A nanobody against a Cycloclasticus sulfurtransferase

The target was a sulfurtransferase, or possibly one domain of it, from an unclassified Cycloclasticus. The site combined helix and loop surface with the chain's C-terminal stretch, mixing hydrophobic side chains, charges and accessible backbone.

Target sequence: MNGRLTEWIKLDYKTDSGIQEVKKSKLIPRLSEEKLARMLSVFAAIKDEQKILVDIRAEQEYIGKESQIEVYGHIPSAINIPWTKNLTAGFKKFRPANELKTLYADLDPAKEITVYCNRGTEIGVSYVVLRTLRSKVRSYDGSWFEWSLNKELPIVNESK

Starting nanobody: QVQLVESGGGLVQPGGSLRLSCAASGFTSGIDAMGWYRQAPGKQRELVARFRLNSYKYYADSVKGRFTISGDNAKNTVYLQMNSLKPEDTAVYYCNAIVWVPVSNDGGDNYWGQGTQVTVSS

Predicted starting complex, target first:
Amino acid sequence: MNGRLTEWIKLDYKTDSGIQEVKKSKLIPRLSEEKLARMLSVFAAIKDEQKILVDIRAEQEYIGKESQIEVYGHIPSAINIPWTKNLTAGFKKFRPANELKTLYADLDPAKEITVYCNRGTEIGVSYVVLRTLRSKVRSYDGSWFEWSLNKELPIVNESK
Amino acid sequence: QVQLVESGGGLVQPGGSLRLSCAASGFTSGIDAMGWYRQAPGKQRELVARFRLNSYKYYADSVKGRFTISGDNAKNTVYLQMNSLKPEDTAVYYCNAIVWVPVSNDGGDNYWGQGTQVTVSS
């Protein structure tokens, strides 16, 4: 493992990035040891051939054309399967099991999947579906928001 | 200097095969994905196949079962084996590489080759 990558992460978490006039209070995001370890495990997953990162945001956010977080792109190695693709038109109910199997058919069932979204609040649909199809499923609750707070972490923006 | 060099295009009869190659050089950042796009006359460029760092492979529906993407990490090269070619596959095929950048970087992270012509005609 490249020691400079670990140094990257530690340095970014120390830095106050707030610029707002009301930021006189301490608005620096604080990561617990548990959150840091989870973020580092996602970082390690980027190059792990036995692990797949799945960005469940809309395609326009994944490719870097839109952003709710003002940082554009996605986590390296991540593929995009929007959470809404698990649902019927109008997002009223889950698609039939055969359609869900097809949606994920290209993902090696032996590999571990970690899903993420913008802020961790929209993970549930994709997580539940994936758990019905395979045993190795995790979530990255910090998601794109936490990742993008760290200016030295790697990203990919396909639209640049 | 970053370069993507395509090869393997040409003229082929319907039902024939071609193998495209794309060699990447000069990259100082990690390459996240390499793939192939194509652009037929009068049409927009479309993604054909992509090979990601974790070995995930994507194929457009129009080429599934006929095209196979593969990579050789030792050579920083990606290949597209194109079988059962149809006139509709006629296009300029572009190699594409996507690289890592830091969150702080607003630079380009998407590189393209010059393209190689594939023509499927009798």
């Amino acid at each position: 493992m490249n020691g400079r990558l670990t140094e990257w992460i530690k340095l970014d978490y120390k830095t106050d990035s707030g610029i707002q006039e009301v930021k006189k209070s301490k608005l620096i995001p604080r990561l617990s040891e548990e959150k840091l370890a989870r973020m580092l495990s996602v970082f390690a997953a980027i190059k792990d051939e036995q692990k797949i990162l799945v960005d469940i945001r809309a395609e326009q956010e994944y490719i870097g054309k839109e952003s709710q977080i003002e940082v554009y792109g996605h986590i390296p190695s991540a593929i995009n399967i929007p959470w809404t693709k698990n649902l019927t038109a109008g997002f009223k109910k889950f698609r039939p099991a055969n359609e869900l199997k097809t949606l994920y058919a290209d993902l090696d069932p032996a590999k571990e999947i970690t899903v993420y979204c913008n802020r961790g609040t929209e993970i549930g649909v994709s997580y539940v579906v994936l758990r019905t199809l395979r045993s190795k499923v995790r979530s990255y609750d910090g998601s794109w928001f936490e990742w993008s707070l760290n200016k030295e972490l790697p990203i990919v923006n396909e639209s640049k | 200097q970053v370069q993507l060099v395509e090869s393997g295009g040409g003229l082929v009869q319907p039902g024939g095969s071609l193998r495209l190659s794309c060699a990447a050089s000069g990259f100082t950042s990690g390459i996240d994905a390499m793939g192939w796009y194509r652009q037929a006359p009068g049409k927009q460029r479309e993604l054909v196949a992509r090979f990601r760092l974790n070995s995930y492979k994507y194929y457009a529906d129009s080429v599934k079962g006929r095209f196979t993407i593969s990579g050789d990490n030792a050579k920083n090269t990606v290949y597209l084996q194109m079988n059962s070619l149809k006139p509709e596959d006629t296009a300029v095929y572009y190699c594409n590489a996507i690289v890592w950048v830091p969150v702080s970087n607003d630079g380009g992270d998407n590189y393209w080759g010059q393209g190689t012509q594939v023509t499927v005609s009798s």

All structures and outcomes here were predicted by a model, and none was measured. Numbering is sequential along each chain, with no antibody scheme. Each mutant was made from, and compared with, the best design so far, called the parent. Edits are always in the nanobody.

1. We began with Val101→Tyr and Asn110→Tyr in CDR3. Val101 lay against the target's Ile155, backbone bonded to backbone, and Asn110 hydrogen-bonded to the backbone of target Glu158. The mutant came out far behind in the prediction. It could not be placed reliably, perhaps because one or both rings crowded the loop.

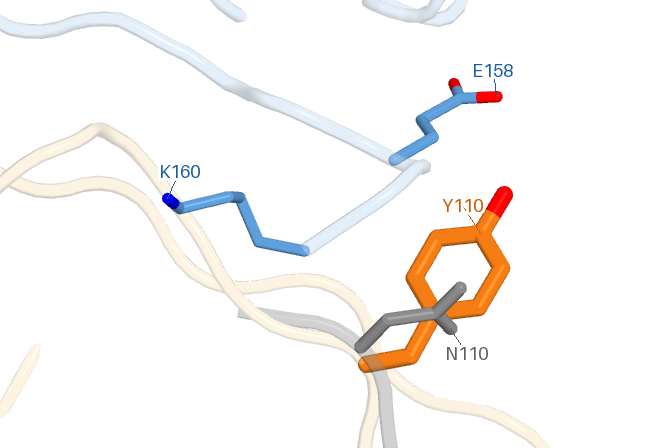
Asn110→Tyr near target Glu158 and Lys160, with the old side chain gray, the new one orange and target residues blue. Throughout, dashed lines are the polar contacts of just the one model drawn; the text goes by what most predictions agree on, which may be fewer bonds.

2. Ser104→His changed a CDR3 residue that touched target Lys151 and bonded to its backbone through both main chain and side chain. By the score, this was a draw, and the parent stayed. Histidine kept the packing and main-chain bond but lost the side-chain bond, suggesting that the hydroxyl was dispensable.

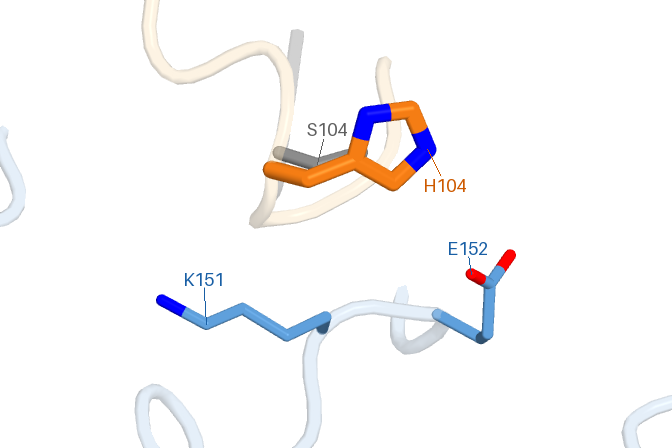
Ser104→His beside target Lys151 and Glu152.

3. Next came Val103→Gly. This CDR3 valine nestled among the target's Val71, Ser148, Asn150, Lys151 and Leu153, pairing backbones with the last two. The model judged the mutant less likely to bind. Glycine only grazed target Glu152, the pose shifted, and Val101 lost its partner, Ile155. The valine probably held the loop in register.

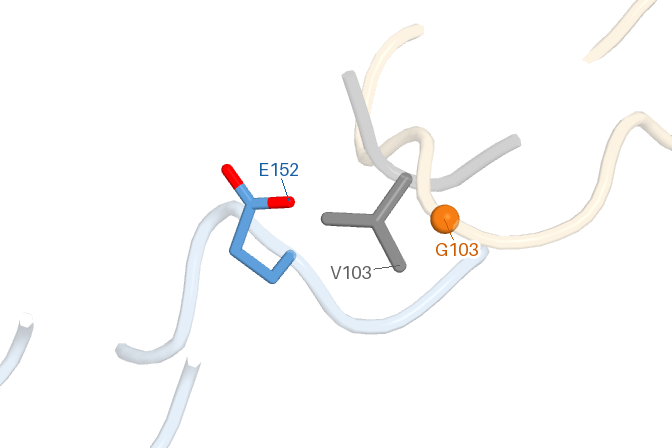
Val103→Gly near target Glu152, with the old binder laid onto the new pose.

4. Tyr56→Asn in CDR2 was paired with Ser104→Leu. Tyr56 rested on the target's Ile79, Asp106 and Leu107, and Ser104 on its Lys151. The pair was inferior by the score. Leucine kept the packing and main-chain bond, while asparagine scarcely reached Ile79. Uncovering that hydrophobic patch seems the likelier cost, though neither edit was tested alone.

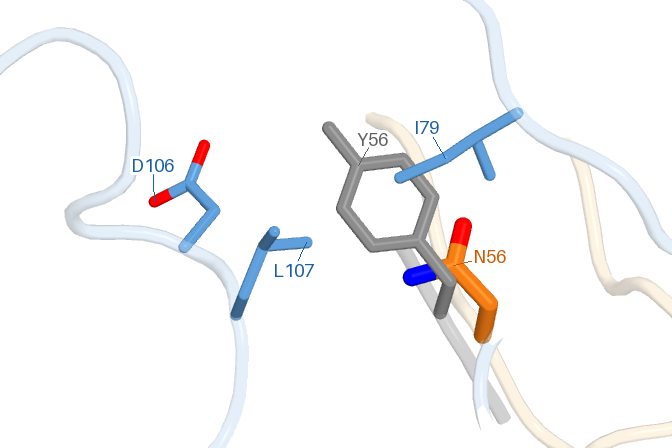
Tyr56→Asn with target Ile79, Asp106 and Leu107.

5. Pro102→Gln and Asn110→Glu both lay in CDR3. The proline skimmed target residues 151 to 155, and the asparagine bonded to the backbone of target Glu158. The prediction put this mutant far behind, with no dependable binding geometry. Losing proline may have loosened the loop, or glutamate may have been repelled by Glu158.

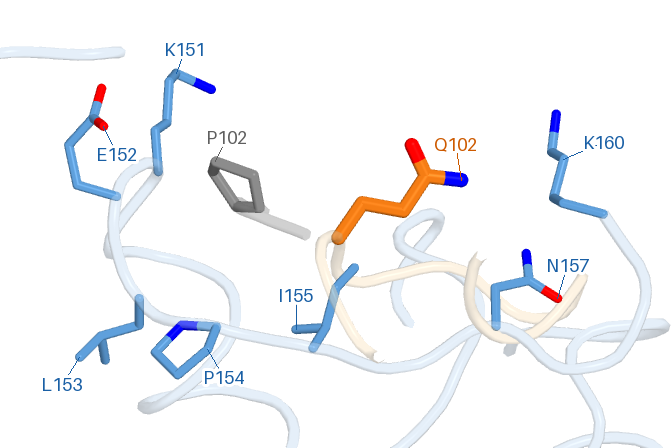
Pro102→Gln along target Lys151 to Ile155, with the mutant laid onto the parent's pose.

6. Leu53→Ile altered a CDR2 side chain lying against the target's Ile46 and Lys47. The mutant came out ahead in the prediction and became the parent. Isoleucine kept both partners, while the nanobody's Ser55 gained packing and a hydrogen bond with target Glu49, and Tyr56 left target Asp106. Branching nearer the backbone may have reseated the loop.

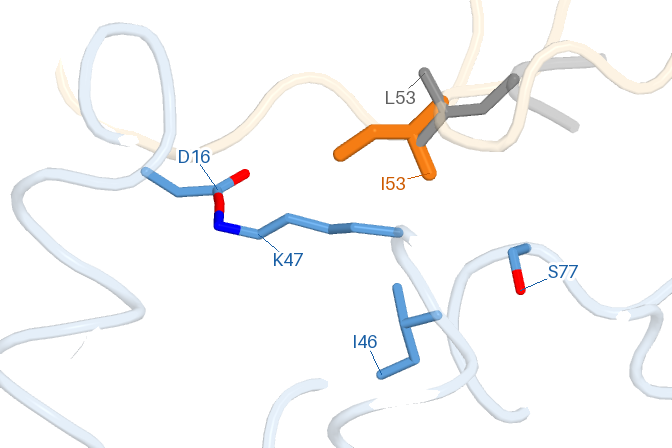
Leu53→Ile with target Ile46, Lys47 and Ser77.

7. Gly30→Asn added a side chain in CDR1, where glycine had only brushed the target's Tyr13 and Asp16. By the model, this mutant was more likely to bind, and it was carried forward. Asparagine hydrogen-bonded to target Lys47, which plausibly explains the gain, since an amide oxygen suits lysine's charged tip.

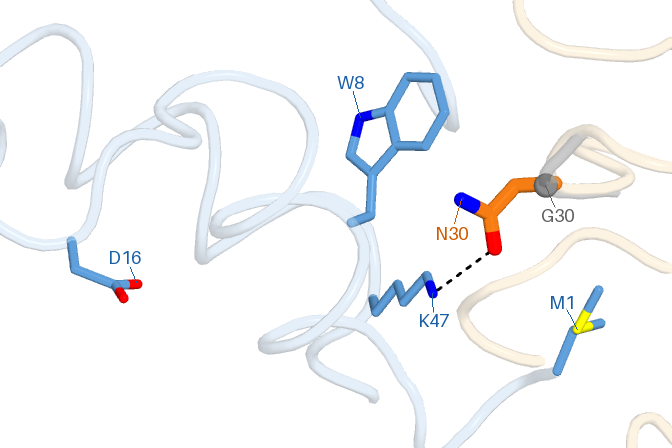
Gly30→Asn with target Asp16 and Lys47.

8. Tyr56→Met came with Val103→Phe. Tyr56 now covered target Ile79 and Leu107, and Val103 sat against the target's C-terminal stretch. The mutant fell behind in the prediction. Methionine still covered the patch, but the pose shifted and phenylalanine ended up at target Ile9 and Lys10. The ring was probably too large for valine's niche, although methionine may have contributed.

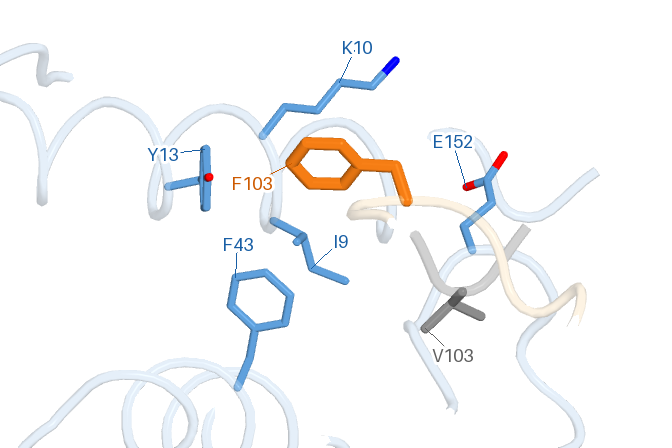
Val103→Phe with target Ile9 and Lys10, the old binder laid onto the new pose.

9. Ser55→His was combined with Asn110→Glu. Ser55 touched and hydrogen-bonded to target Glu49, and Asn110 bonded to the backbone of target Glu158. The result was far inferior by the score, and the model found no convincing placement. Every mutant replacing Asn110 had ended this way, which casts suspicion on that position, but each carried a second edit.

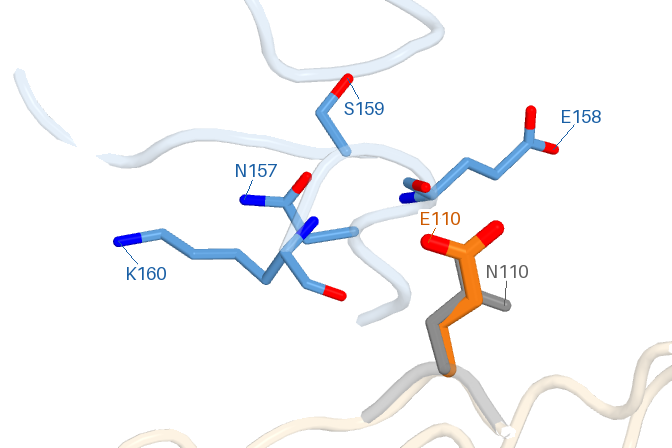
Asn110→Glu near target Asn157 to Lys160, with the mutant laid onto the parent's pose.

10. Asp32→Leu changed a CDR1 residue that touched the target's Pro76 and Val156 and hydrogen-bonded to the backbone of its Ser77. This mutant was far less likely to bind, by the model, and its position on the target was uncertain. Leucine is similar in size but cannot accept a hydrogen bond, so that polar link probably mattered.

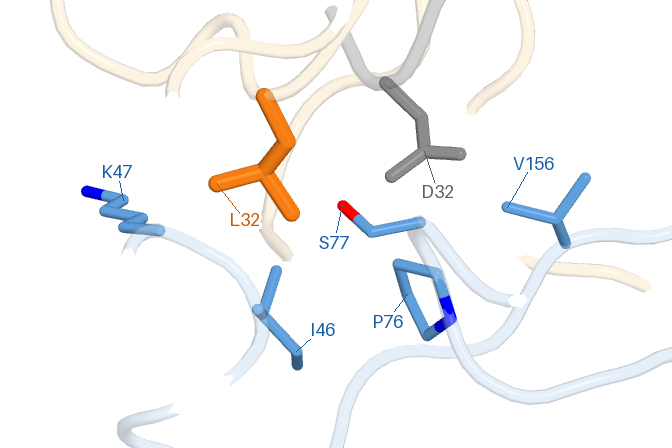
Asp32→Leu with target Pro76, Ser77 and Val156.

11. Arg52→Ala and Ile53→Val shortened neighbors in CDR2. Arg52 formed a salt bridge with target Glu158, hydrogen-bonded to Tyr62 and touched Ser77, while Ile53 met target Ile46 and Lys47. The pair came out far behind in the prediction. Alanine made no lasting contact, and valine moved to Ser77. Losing arginine's polar network was probably costly, but the lost packing could share the blame.

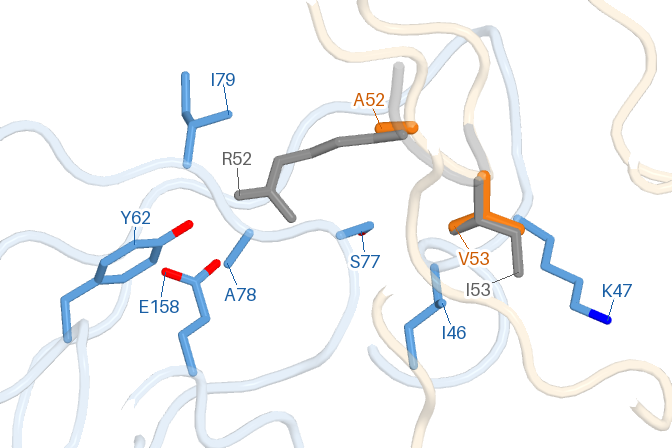
Arg52→Ala and Ile53→Val with target Ile46, Lys47, Tyr62, Ser77 and Glu158.

12. Asp32→Glu was joined by Ile98→Leu in CDR3. Asp32 bonded to the target's Ser77 backbone, and Ile98 leaned on its Val156 and Glu158. By the score, the mutant was inferior. Both new residues kept the old contacts, yet the pose shifted, parting Arg52 from target Tyr62 and Ile53 from target Lys47. Exact length and shape appear to matter at one or both positions.

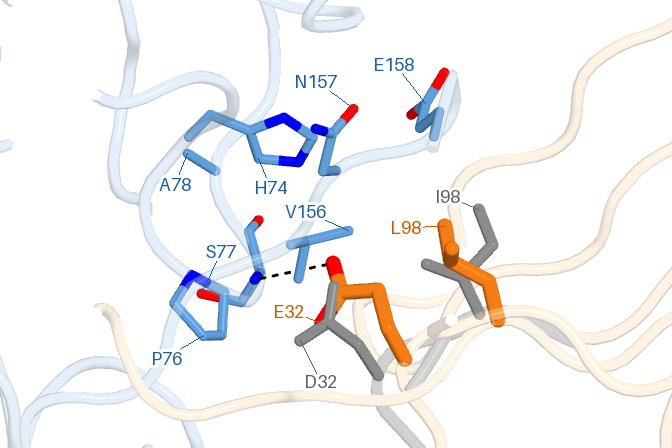
Asp32→Glu and Ile98→Leu with target Pro76, Ser77, Val156 and Glu158.

13. Ser29→Asn in CDR1 accompanied Asn54→Tyr in CDR2. Ser29 had no persistent partner, whereas Asn54 touched target Lys47 and bonded to the backbone of target Lys51. The prediction left this mutant far behind. Asn29 only grazed Lys47. Tyrosine still touched that lysine but lost the backbone bond, and Ile53 and Ser55 lost contacts too, suggesting that the ring disturbed CDR2.

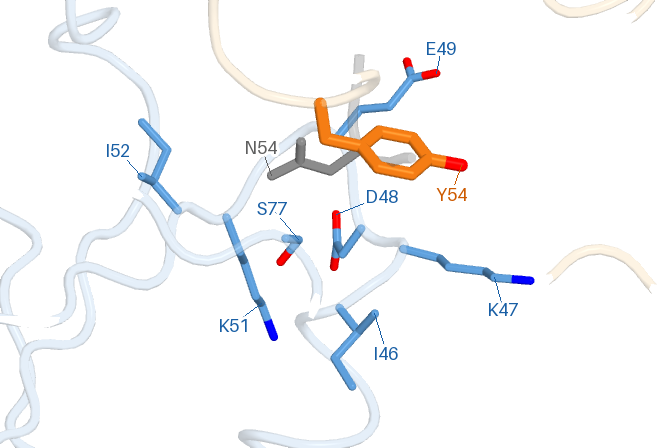
Asn54→Tyr with target Lys47, Glu49 and Lys51.

14. Pro102→Leu and Val103→Gly changed adjacent CDR3 residues, the proline lightly touching the target's C-terminal stretch and the valine bonded to its backbone. The model made binding far less likely. In a shifted pose, leucine met target Phe43 and glycine bonded to target Glu152. Gly103 alone had already hurt an earlier parent, and removing proline may have loosened the loop further.

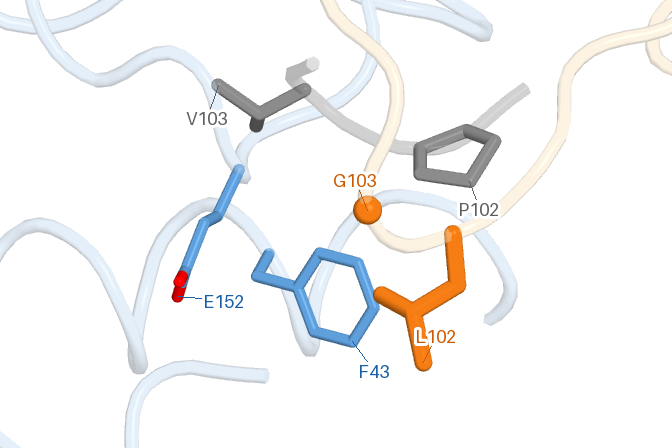
Pro102→Leu and Val103→Gly with target Phe43 and Glu152, the old binder laid onto the new pose.

15. Asn30→His was paired with Tyr56→Phe. Asn30 hydrogen-bonded to target Lys47, and Tyr56 lay on target Ile79 and Leu107. The mutant was superior by the score, and both edits were kept. Histidine retained the bond and added packing against Lys47, while phenylalanine extended its reach to target Ile52. Either gain in packing could explain the result.

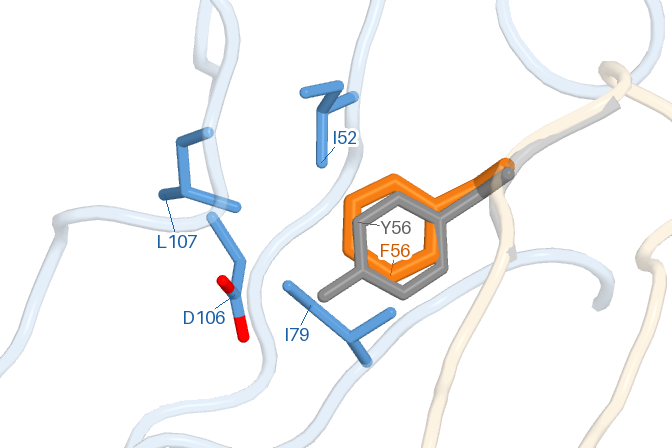
Tyr56→Phe with target Ile52, Ile79, Asp106 and Leu107.

That mutant was the best overall, carrying Gly30→His, Leu53→Ile and Tyr56→Phe relative to the start. It came out far ahead of the starting nanobody, with a confidently predicted interface.

Final nanobody: QVQLVESGGGLVQPGGSLRLSCAASGFTSHIDAMGWYRQAPGKQRELVARFRINSFKYYADSVKGRFTISGDNAKNTVYLQMNSLKPEDTAVYYCNAIVWVPVSNDGGDNYWGQGTQVTVSS

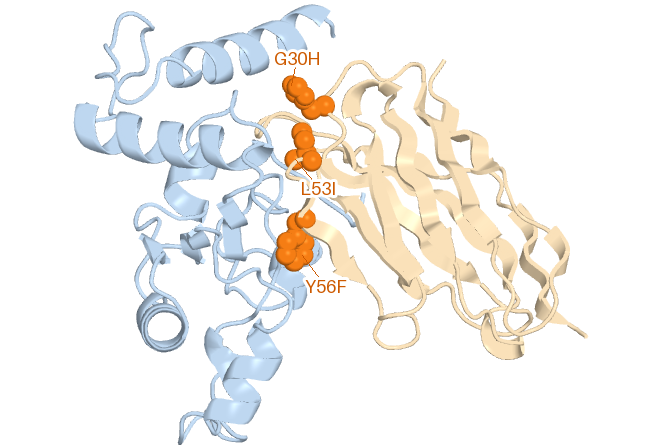
The final complex, with the target pale blue, the binder pale orange and side chains that differ from the start as orange spheres.

So what did this target want? The predictions favored a hydrogen-bonding side chain at nanobody position 30 for target Lys47, isoleucine at 53 against target Ile46 and Lys47, and a hydrophobic ring at 56 over target Ile52, Ile79 and Leu107. They favored keeping Asp32 for the target's Ser77 backbone, Arg52 for its Tyr62 and Glu158, and compact polar residues at 54 and 55.

In CDR3, the modelled interface rested on Trp100, which was never varied, and on backbone pairing with the target's C-terminal stretch. Valine suited position 103, while 104 tolerated histidine. The predictions argued against glycine at 103 and leucine at 32 and, on the weaker evidence of paired edits, against bulky rings at 54, 101 or 103 and against replacing Pro102 or Asn110.